# Side-chain swaps in a minibinder against an Xre/MbcA/ParS-like antitoxin domain

The binder covered a patch of helices and loops in the C-terminal part of its target, an antitoxin Xre/MbcA/ParS-like toxin-binding domain-containing protein from Gammaproteobacteria. That surface mixed aromatic, aliphatic and basic side chains, and the 68-residue minibinder met it with helices 1 and 3.

Target sequence: MPYATYHPSSDTANANFLLEALGIPRDPLGAHQWIVAGVAPDTVYQLAELMKTDLVTVCQWAGISRGTLARKLRIAAPLSISQGARVYGVAQALDAVLVFHRNDTVKTLSWLNRTAWGLGGVAPATLLTTQMGVKAVIDLVGRIQHGVCI

Starting binder: SAIAELEHRIEQFEYLIEMAANRREAERYLRRGERYLRRMRTPEARRIARRAARAMREILEEYHGGEQ

Here is the predicted structure of the unmutated complex.
Amino acid sequence: MPYATYHPSSDTANANFLLEALGIPRDPLGAHQWIVAGVAPDTVYQLAELMKTDLVTVCQWAGISRGTLARKLRIAAPLSISQGARVYGVAQALDAVLVFHRNDTVKTLSWLNRTAWGLGGVAPATLLTTQMGVKAVIDLVGRIQHGVCI
Amino acid sequence: SAIAELEHRIEQFEYLIEMAANRREAERYLRRGERYLRRMRTPEARRIARRAARAMREILEEYHGGEQ
Repeated sequence: MPYATYHPSSDTANANFLLEALGIPRDPLGAHQWIVAGVAPDTVYQLAELMKTDLVTVCQWAGISRGTLARKLRIAAPLSISQGARVYGVAQALDAVLVFHRNDTVKTLSWLNRTAWGLGGVAPATLLTTQMGVKAVIDLVGRIQHGVCI
Repeated sequence: SAIAELEHRIEQFEYLIEMAANRREAERYLRRGERYLRRMRTPEARRIARRAARAMREILEEYHGGEQ
């Protein structure tokens, strides 16, 4: 028997809140070009502000040391391609988890630090440093949302 | 596998408890989840069920603890 779960259209319409707020293209080619062009280190600070969390947390998610970030900001140097790709992946995962929590940043942050059964018992926050981990988190929230009609 | 299905069901109950409109609704989901978990028969499934029951109650208190 199929189950239908109510998902307000506003939740769906906000699927890219962070990407849109940061001006990051959603399509893979556009995202690639955005990363290769050199991601501004300011993006990490903006992400912390949008998530209502601290810089330490965002740096941990993206695997970027605070010292490196501060230096790049001071000398106006972009993040490396690998650092920018990690920032993009973090934003992608966070958008999916925000939709999952109806854009409630407090619930989103709490969930990211809670061990997840579908991730082998690790907290989702620990997986955001790689694109494979980002994909695993995005896939998990999608599966839960599709299956909540028991 | 049976364990994977159990873990998936647990994750669904945790989400329902978290996203419940109020504490009474969250408690109904908690009781339904606990009833489901009591059906587990193998030692491995029972260990998972005990951990899950604690986790579901912790989620209830975290998200709805101030709604008394």

All structures and binding effects here are computed, so treat them as plausible estimates rather than measurements. Each variant was built on the best design so far, the baseline, and compared with it. Swapped residues always belong to the binder, and their contact partners to the target.

## 1. E62F and Y63Q

On helix 3, E62 hydrogen-bonded to the target's S110, while Y63 bonded to S110 and R114 and touched K107. For this binder, the pair was predicted to hinder binding. The variant could not be placed reliably, so lost hydrogen bonds are only a possible cause.

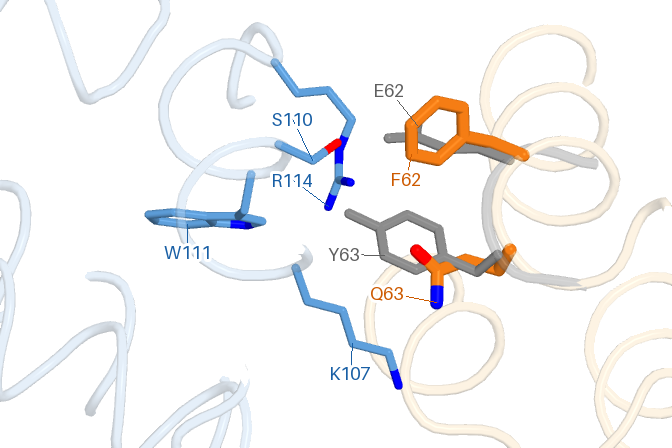
E62F and Y63Q overlaid on the earlier pose, with old side chains gray, new ones orange, and target K107, S110 and R114 blue. These views use one predicted model apiece and draw its polar contacts as dashes; the discussion ignores those that don't recur across predictions.

## 2. Y63Q

Here Y63, the partner of K107, S110 and R114, was swapped alone. Predicted binding was about unchanged. Glutamine hydrogen-bonded to K107, and the tyrosine looked dispensable, which suggests that the previous loss involved E62F.

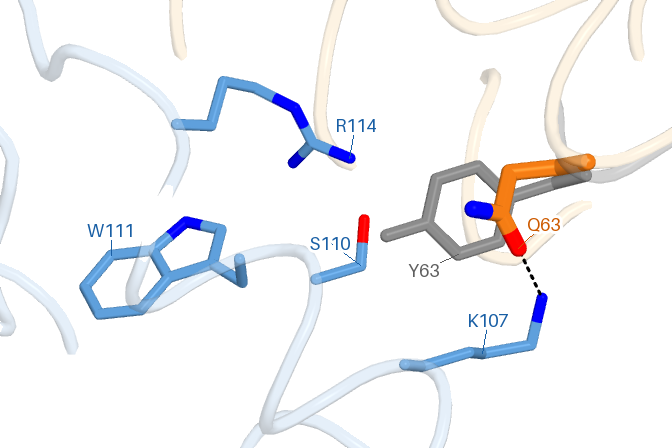
Y63Q beside target K107, S110 and R114.

## 3. E11L and R51L

E11 on helix 1 hydrogen-bonded to the backbone of target W117 and G118 and touched W117 and I144. R51 on helix 3 lay against W117. The computed binding call was no change, so the start remained the baseline. No dependable pose emerged, and the contacts do not explain the tie.

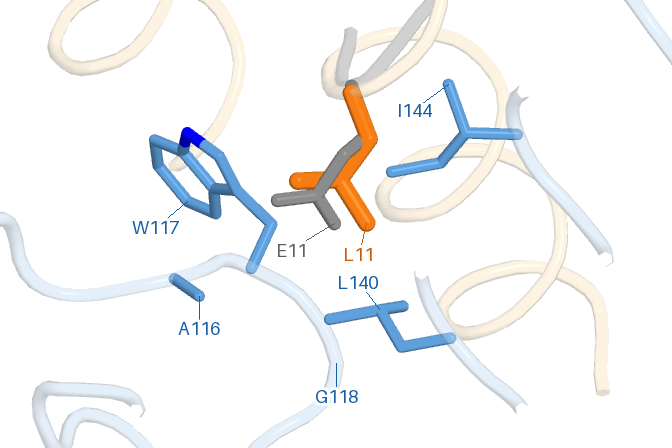
E11L near target W117, G118 and I144.

## 4. E7L and E18S

On helix 1, E7 rested against W117, while E18 hydrogen-bonded to H101 and formed a salt bridge with R114. Together the swaps were predicted to help binding greatly, and both entered the baseline.

L7 kept the W117 contact, and the backbone of S18 bonded to K107. The binder's E62 now paired with R114, its H8 touched R143, and its Q12 touched V148. Leucine probably suited the tryptophan ring better than a charged side chain did, but neither swap was tested alone.

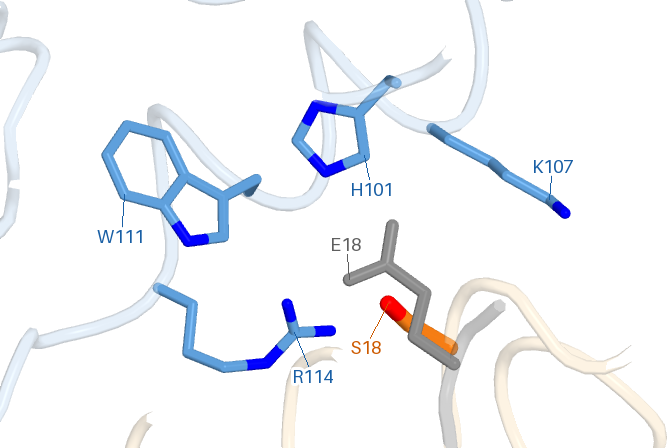
E18S among target H101, K107 and R114.

## 5. Y15L

Y15 on helix 1 nestled among F100, I144 and V148 and hydrogen-bonded to the F100 backbone. Modelled binding after the swap was sharply reduced, with no reliable pose. Leucine presumably could replace neither the ring's reach nor its hydroxyl.

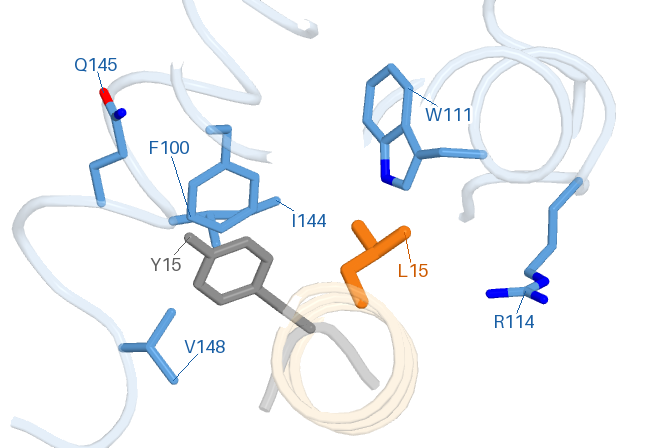
Y15L with target F100, I144 and V148.

## 6. E11L

E11 still held the backbone of W117 and G118, next to I144. The computed call for leucine was a large loss, and the binder's placement became uncertain. A leucine side chain cannot hydrogen-bond to that loop. The tie in variant 3 may have reflected a weaker baseline with less to lose, or the accompanying R51L.

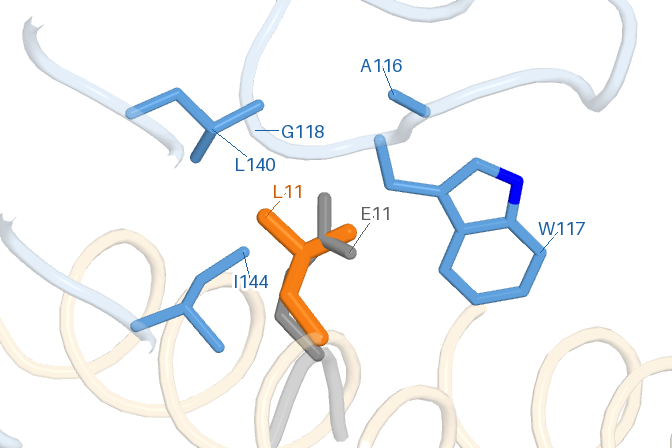
E11L beside target A116, W117 and G118.

## 7. Y15F and I48M

Y15 bonded to the F100 backbone, and I48 on helix 3 leaned on W117. The pair was predicted to hinder binding. F15 kept the hydrophobic contacts and reached the target's Y6 but lacked the hydrogen bond, while M48 only grazed W117. Either change could have been responsible.

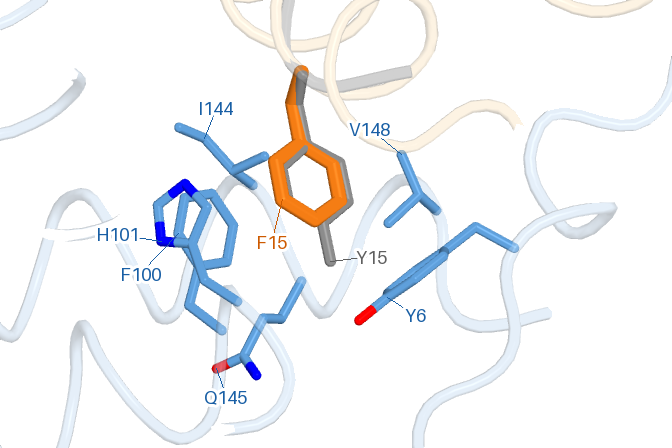
Y15F among target Y6, F100, I144 and V148.

## 8. L7M and E11L

L7 lay against W117, and E11 bonded to the backbone of the same loop. Predicted binding fell steeply, and no trustworthy pose was found. E11L had done similar damage alone, so this said little about methionine.

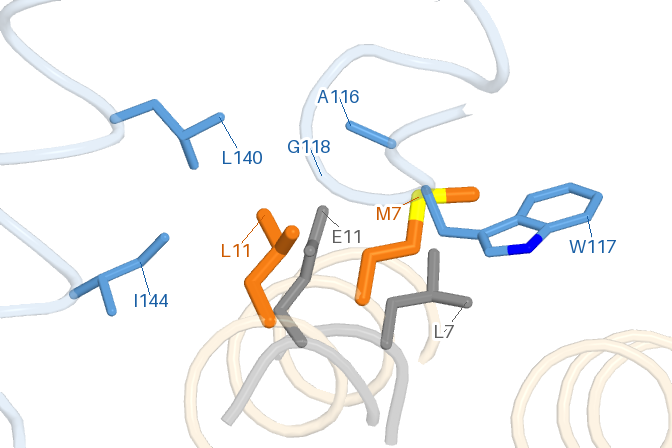
L7M and E11L around target W117, G118 and I144.

## 9. R51V and I59A

Along helix 3, R51 contacted W117 and I59 contacted R114. The modelled call was a large loss. Shorter side chains may have left gaps against the target loop, though there was no reliable pose to confirm it.

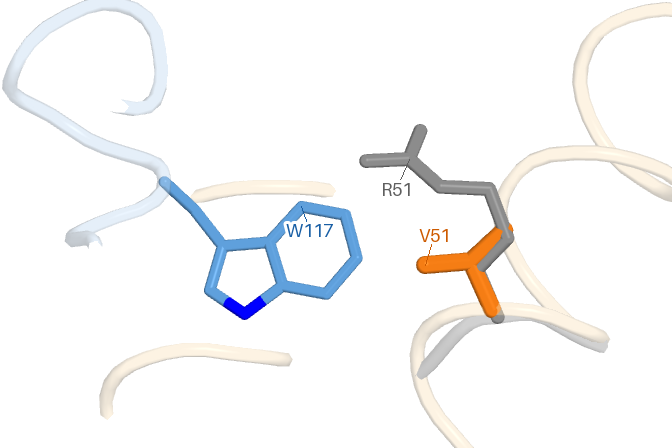
R51V overlaid on the earlier pose beside target W117.

## 10. M19Q

M19 on helix 1 rested against H101 and R102. For this binder, glutamine was predicted to hinder binding. It only brushed F100, H101 and R102, suggesting that a polar amide settled here less readily than methionine's greasy side chain.

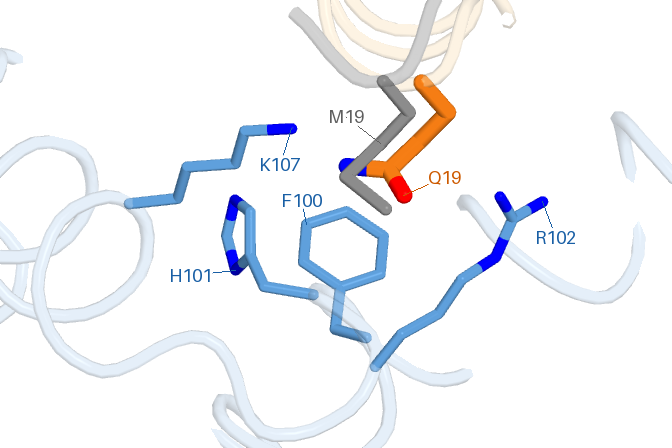
M19Q near target F100, H101 and R102.

## 11. E11D

E11 touched W117 and I144 while bonding to the backbone of W117 and G118. Predicted binding after the swap was much improved, and D11 joined the baseline.

Aspartate kept all those contacts, and the binder's Q12 gained one with I144. Being a methylene shorter, aspartate may have held the loop with less flexibility to give up, or let helix 1 sit closer.

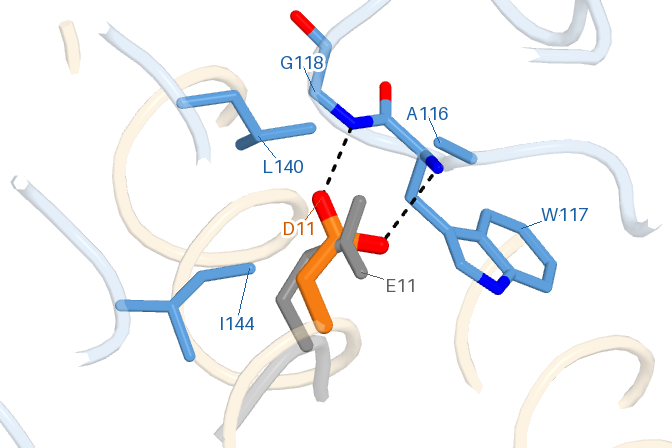
E11D with target W117, G118 and I144.

## 12. E14Y, Y15F and I48L

E14 on helix 1 hydrogen-bonded to W117, Y15 bonded to the F100 backbone, and I48 touched W117. The computed call for the trio was a large loss.

Y14 both bonded to and lay against W117, and L48 touched it too. F15 stayed in place without its hydrogen bond, while the binder's Q12 and Y63 lost their packing against I144 and R114, respectively. The missing hydroxyl was a suspect shared with variant 7, but Y15F was never isolated.

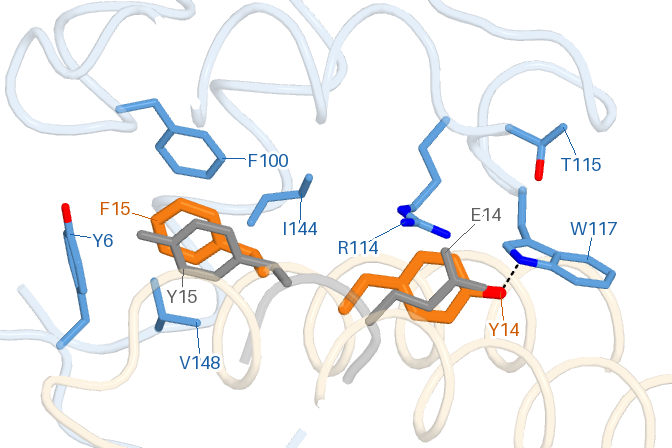
E14Y and Y15F among target F100, W117, I144 and V148.

## 13. R51I, A52F and I59Q

R51 and A52 both sat against W117, and I59 against R114. These swaps were predicted to hinder binding severely, and no convincing placement emerged. Phenylalanine may have crowded a space that fitted alanine, although the other swaps could have mattered as much.

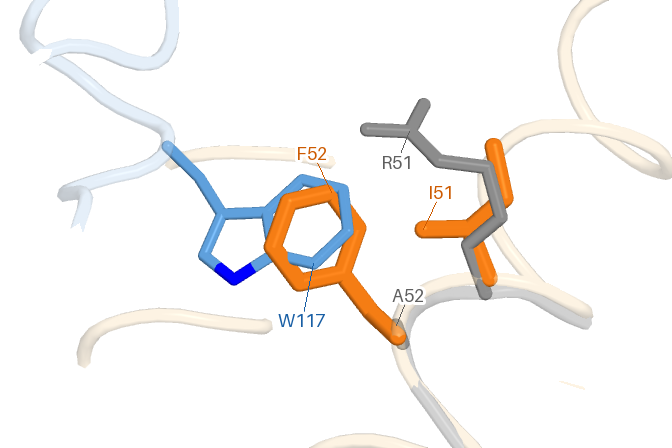
R51I and A52F overlaid on the earlier pose near target W117.

## 14. M19Q

M19, the neighbor of H101 and R102, was swapped again, now with D11 present. Modelled binding was sharply reduced. Q19 only skimmed F100, H101 and K107. The binder's S18 also lost its bond to K107, and its Y63 let go of R114, so methionine may have helped seat this whole end of the interface.

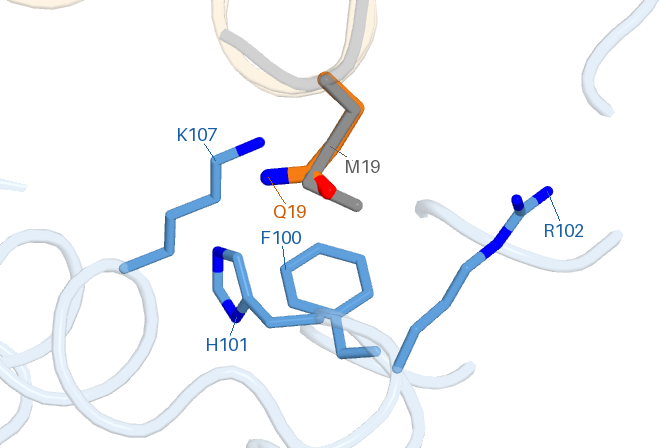
M19Q beside target F100, H101, R102 and K107.

## 15. H8L, I59V and Y63D

H8 on helix 1 touched R143, and I59 touched R114. Y63 lay against K107 and R114 and bonded to S110 and R114. The computed call was a gain, and all three swaps entered the baseline.

L8 reached I144 as well as R143, V59 kept the R114 contact, and D63 formed a salt bridge with R114. Extra hydrophobic contact and charge pairing were both plausible contributors, but the credit cannot be divided.

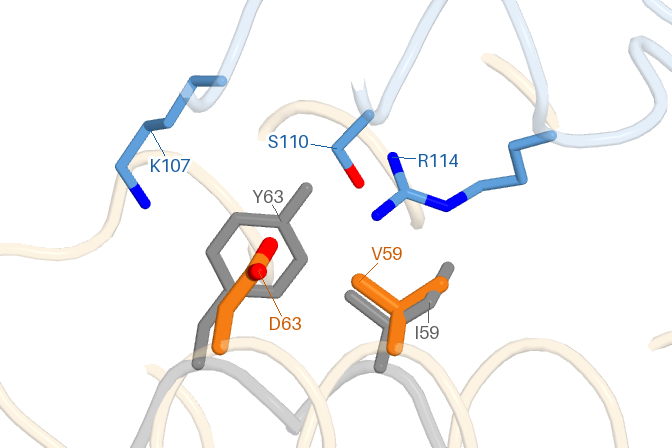
I59V and Y63D with target K107, S110 and R114.

## 16. L7F

L7 rested against W117. For this binder, phenylalanine was predicted to be roughly binding-neutral, so leucine stayed. F7 touched the same tryptophan, and its larger ring apparently added nothing useful.

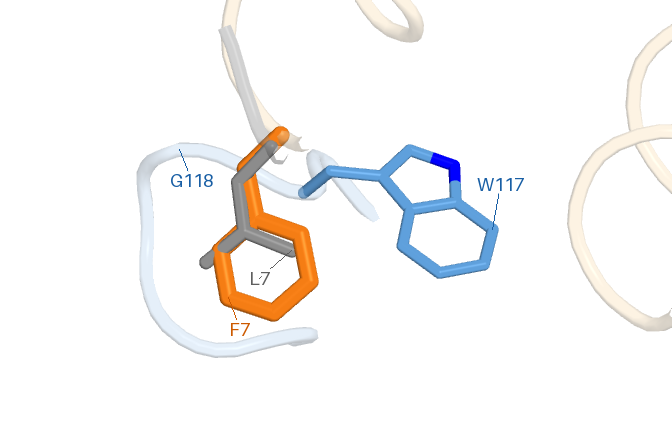
L7F next to target W117 and G118.

## 17. Q12L, A52I and V59W

Q12 on helix 1 contacted I144 and V148, A52 contacted W117, and V59 contacted R114. Predicted binding dropped substantially.

The new residues kept those partners, with L12 adding G147 and W59 adding T115. However, the binder's L16 came away from V148, and its I48 from W117. The added bulk may have shifted the helices, trading established contacts for poorer ones.

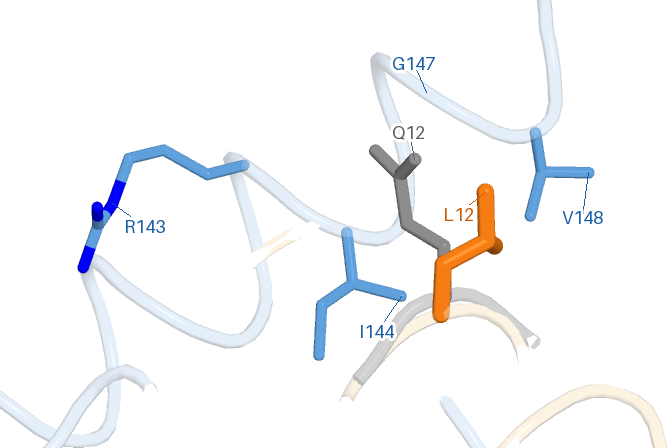
Q12L among target I144, G147 and V148.

## 18. L7M, L8M and D63Y

L7 touched W117, L8 spanned R143 and I144, and D63 paired with R114. The modelled call was a loss. M7 retained W117, but M8 reached only R143, and Y63 found no stable partner. Giving up the I144 contact, the salt bridge or both probably accounted for it.

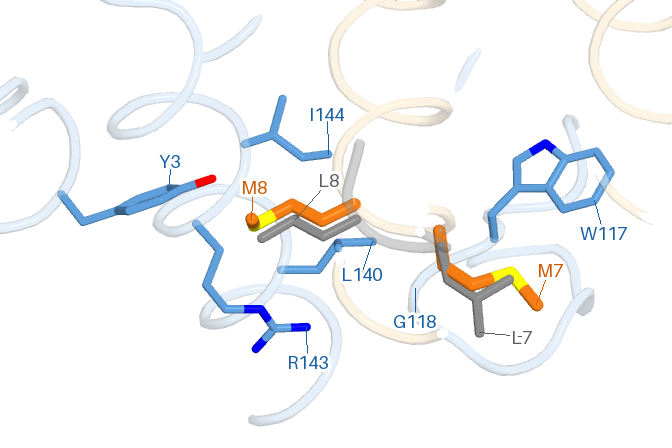
L7M and L8M near target W117, R143 and I144.

## 19. D11S, L16W and R51P

D11 bonded to the backbone of W117 and G118, L16 on helix 1 lay against V148 and I150, and R51 touched W117. The set was predicted to hinder binding greatly.

S11 kept only an I144 contact, W16 had no lasting partner, and the binder's Q12 and Y15 both lost V148. P51 still touched W117, joined by the binder's A55, but proline tends to distort helices. Any of the swaps could have contributed.

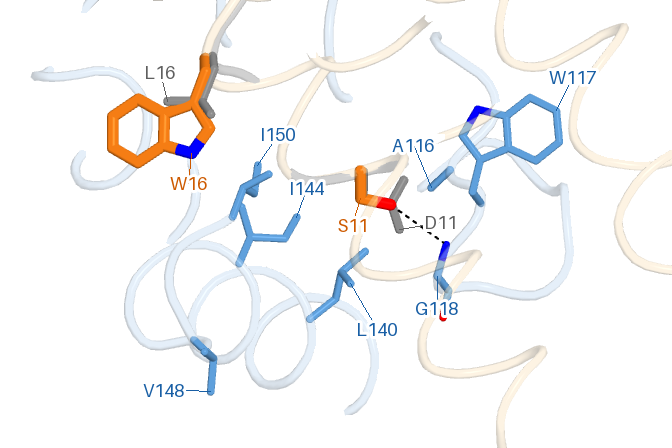
D11S and L16W with target W117, G118, V148 and I150.

## The best design and what this target wants

Variant 15 was the best overall, carrying E7L, H8L, E11D, E18S, I59V and Y63D. It had a confidently modelled interface and was predicted to bind far better than the start.

Final binder: SAIAELLLRIDQFEYLISMAANRREAERYLRRGERYLRRMRTPEARRIARRAARAMREVLEEDHGGEQ

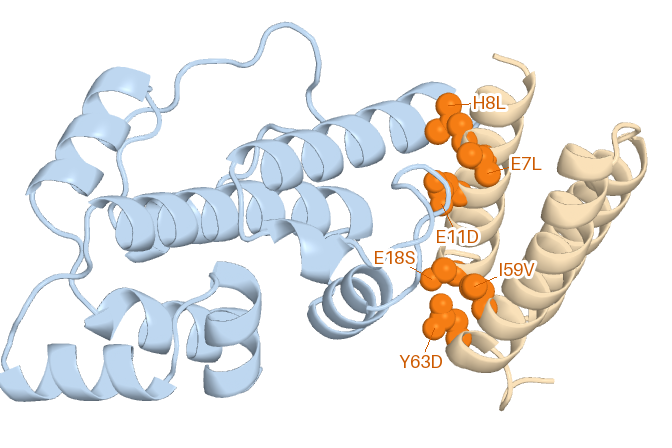
The whole final complex, with the target pale blue, the binder pale orange and side chains that differ from the start as orange spheres.

The predictions favor a binder that surrounds the target's W117. Binder position 11 did best as a short carboxylate bonded to the backbone of W117 and G118. Leucine or phenylalanine served at position 7, and the binder's I10, E14, I48, R51 and A52 completed the enclosure.

Further along helix 1, they favor tyrosine at 15, with its ring against target F100, I144 and V148 and its hydroxyl available for the F100 backbone. Methionine was preferred to glutamine at 19. The best design also placed leucine at 8 against I144, serine at 18 near K107, and valine at 59 with acids at 62 and 63 around R114, though the evidence for these came from combined swaps.

The predictions argue against leucine at binder positions 11 or 15 and a polar amide at 19. More tentatively, since these changes came in groups, they discourage removing the hydroxyl at 15, adding bulk at 16, 52, 59 or 62, and putting proline in helix 3.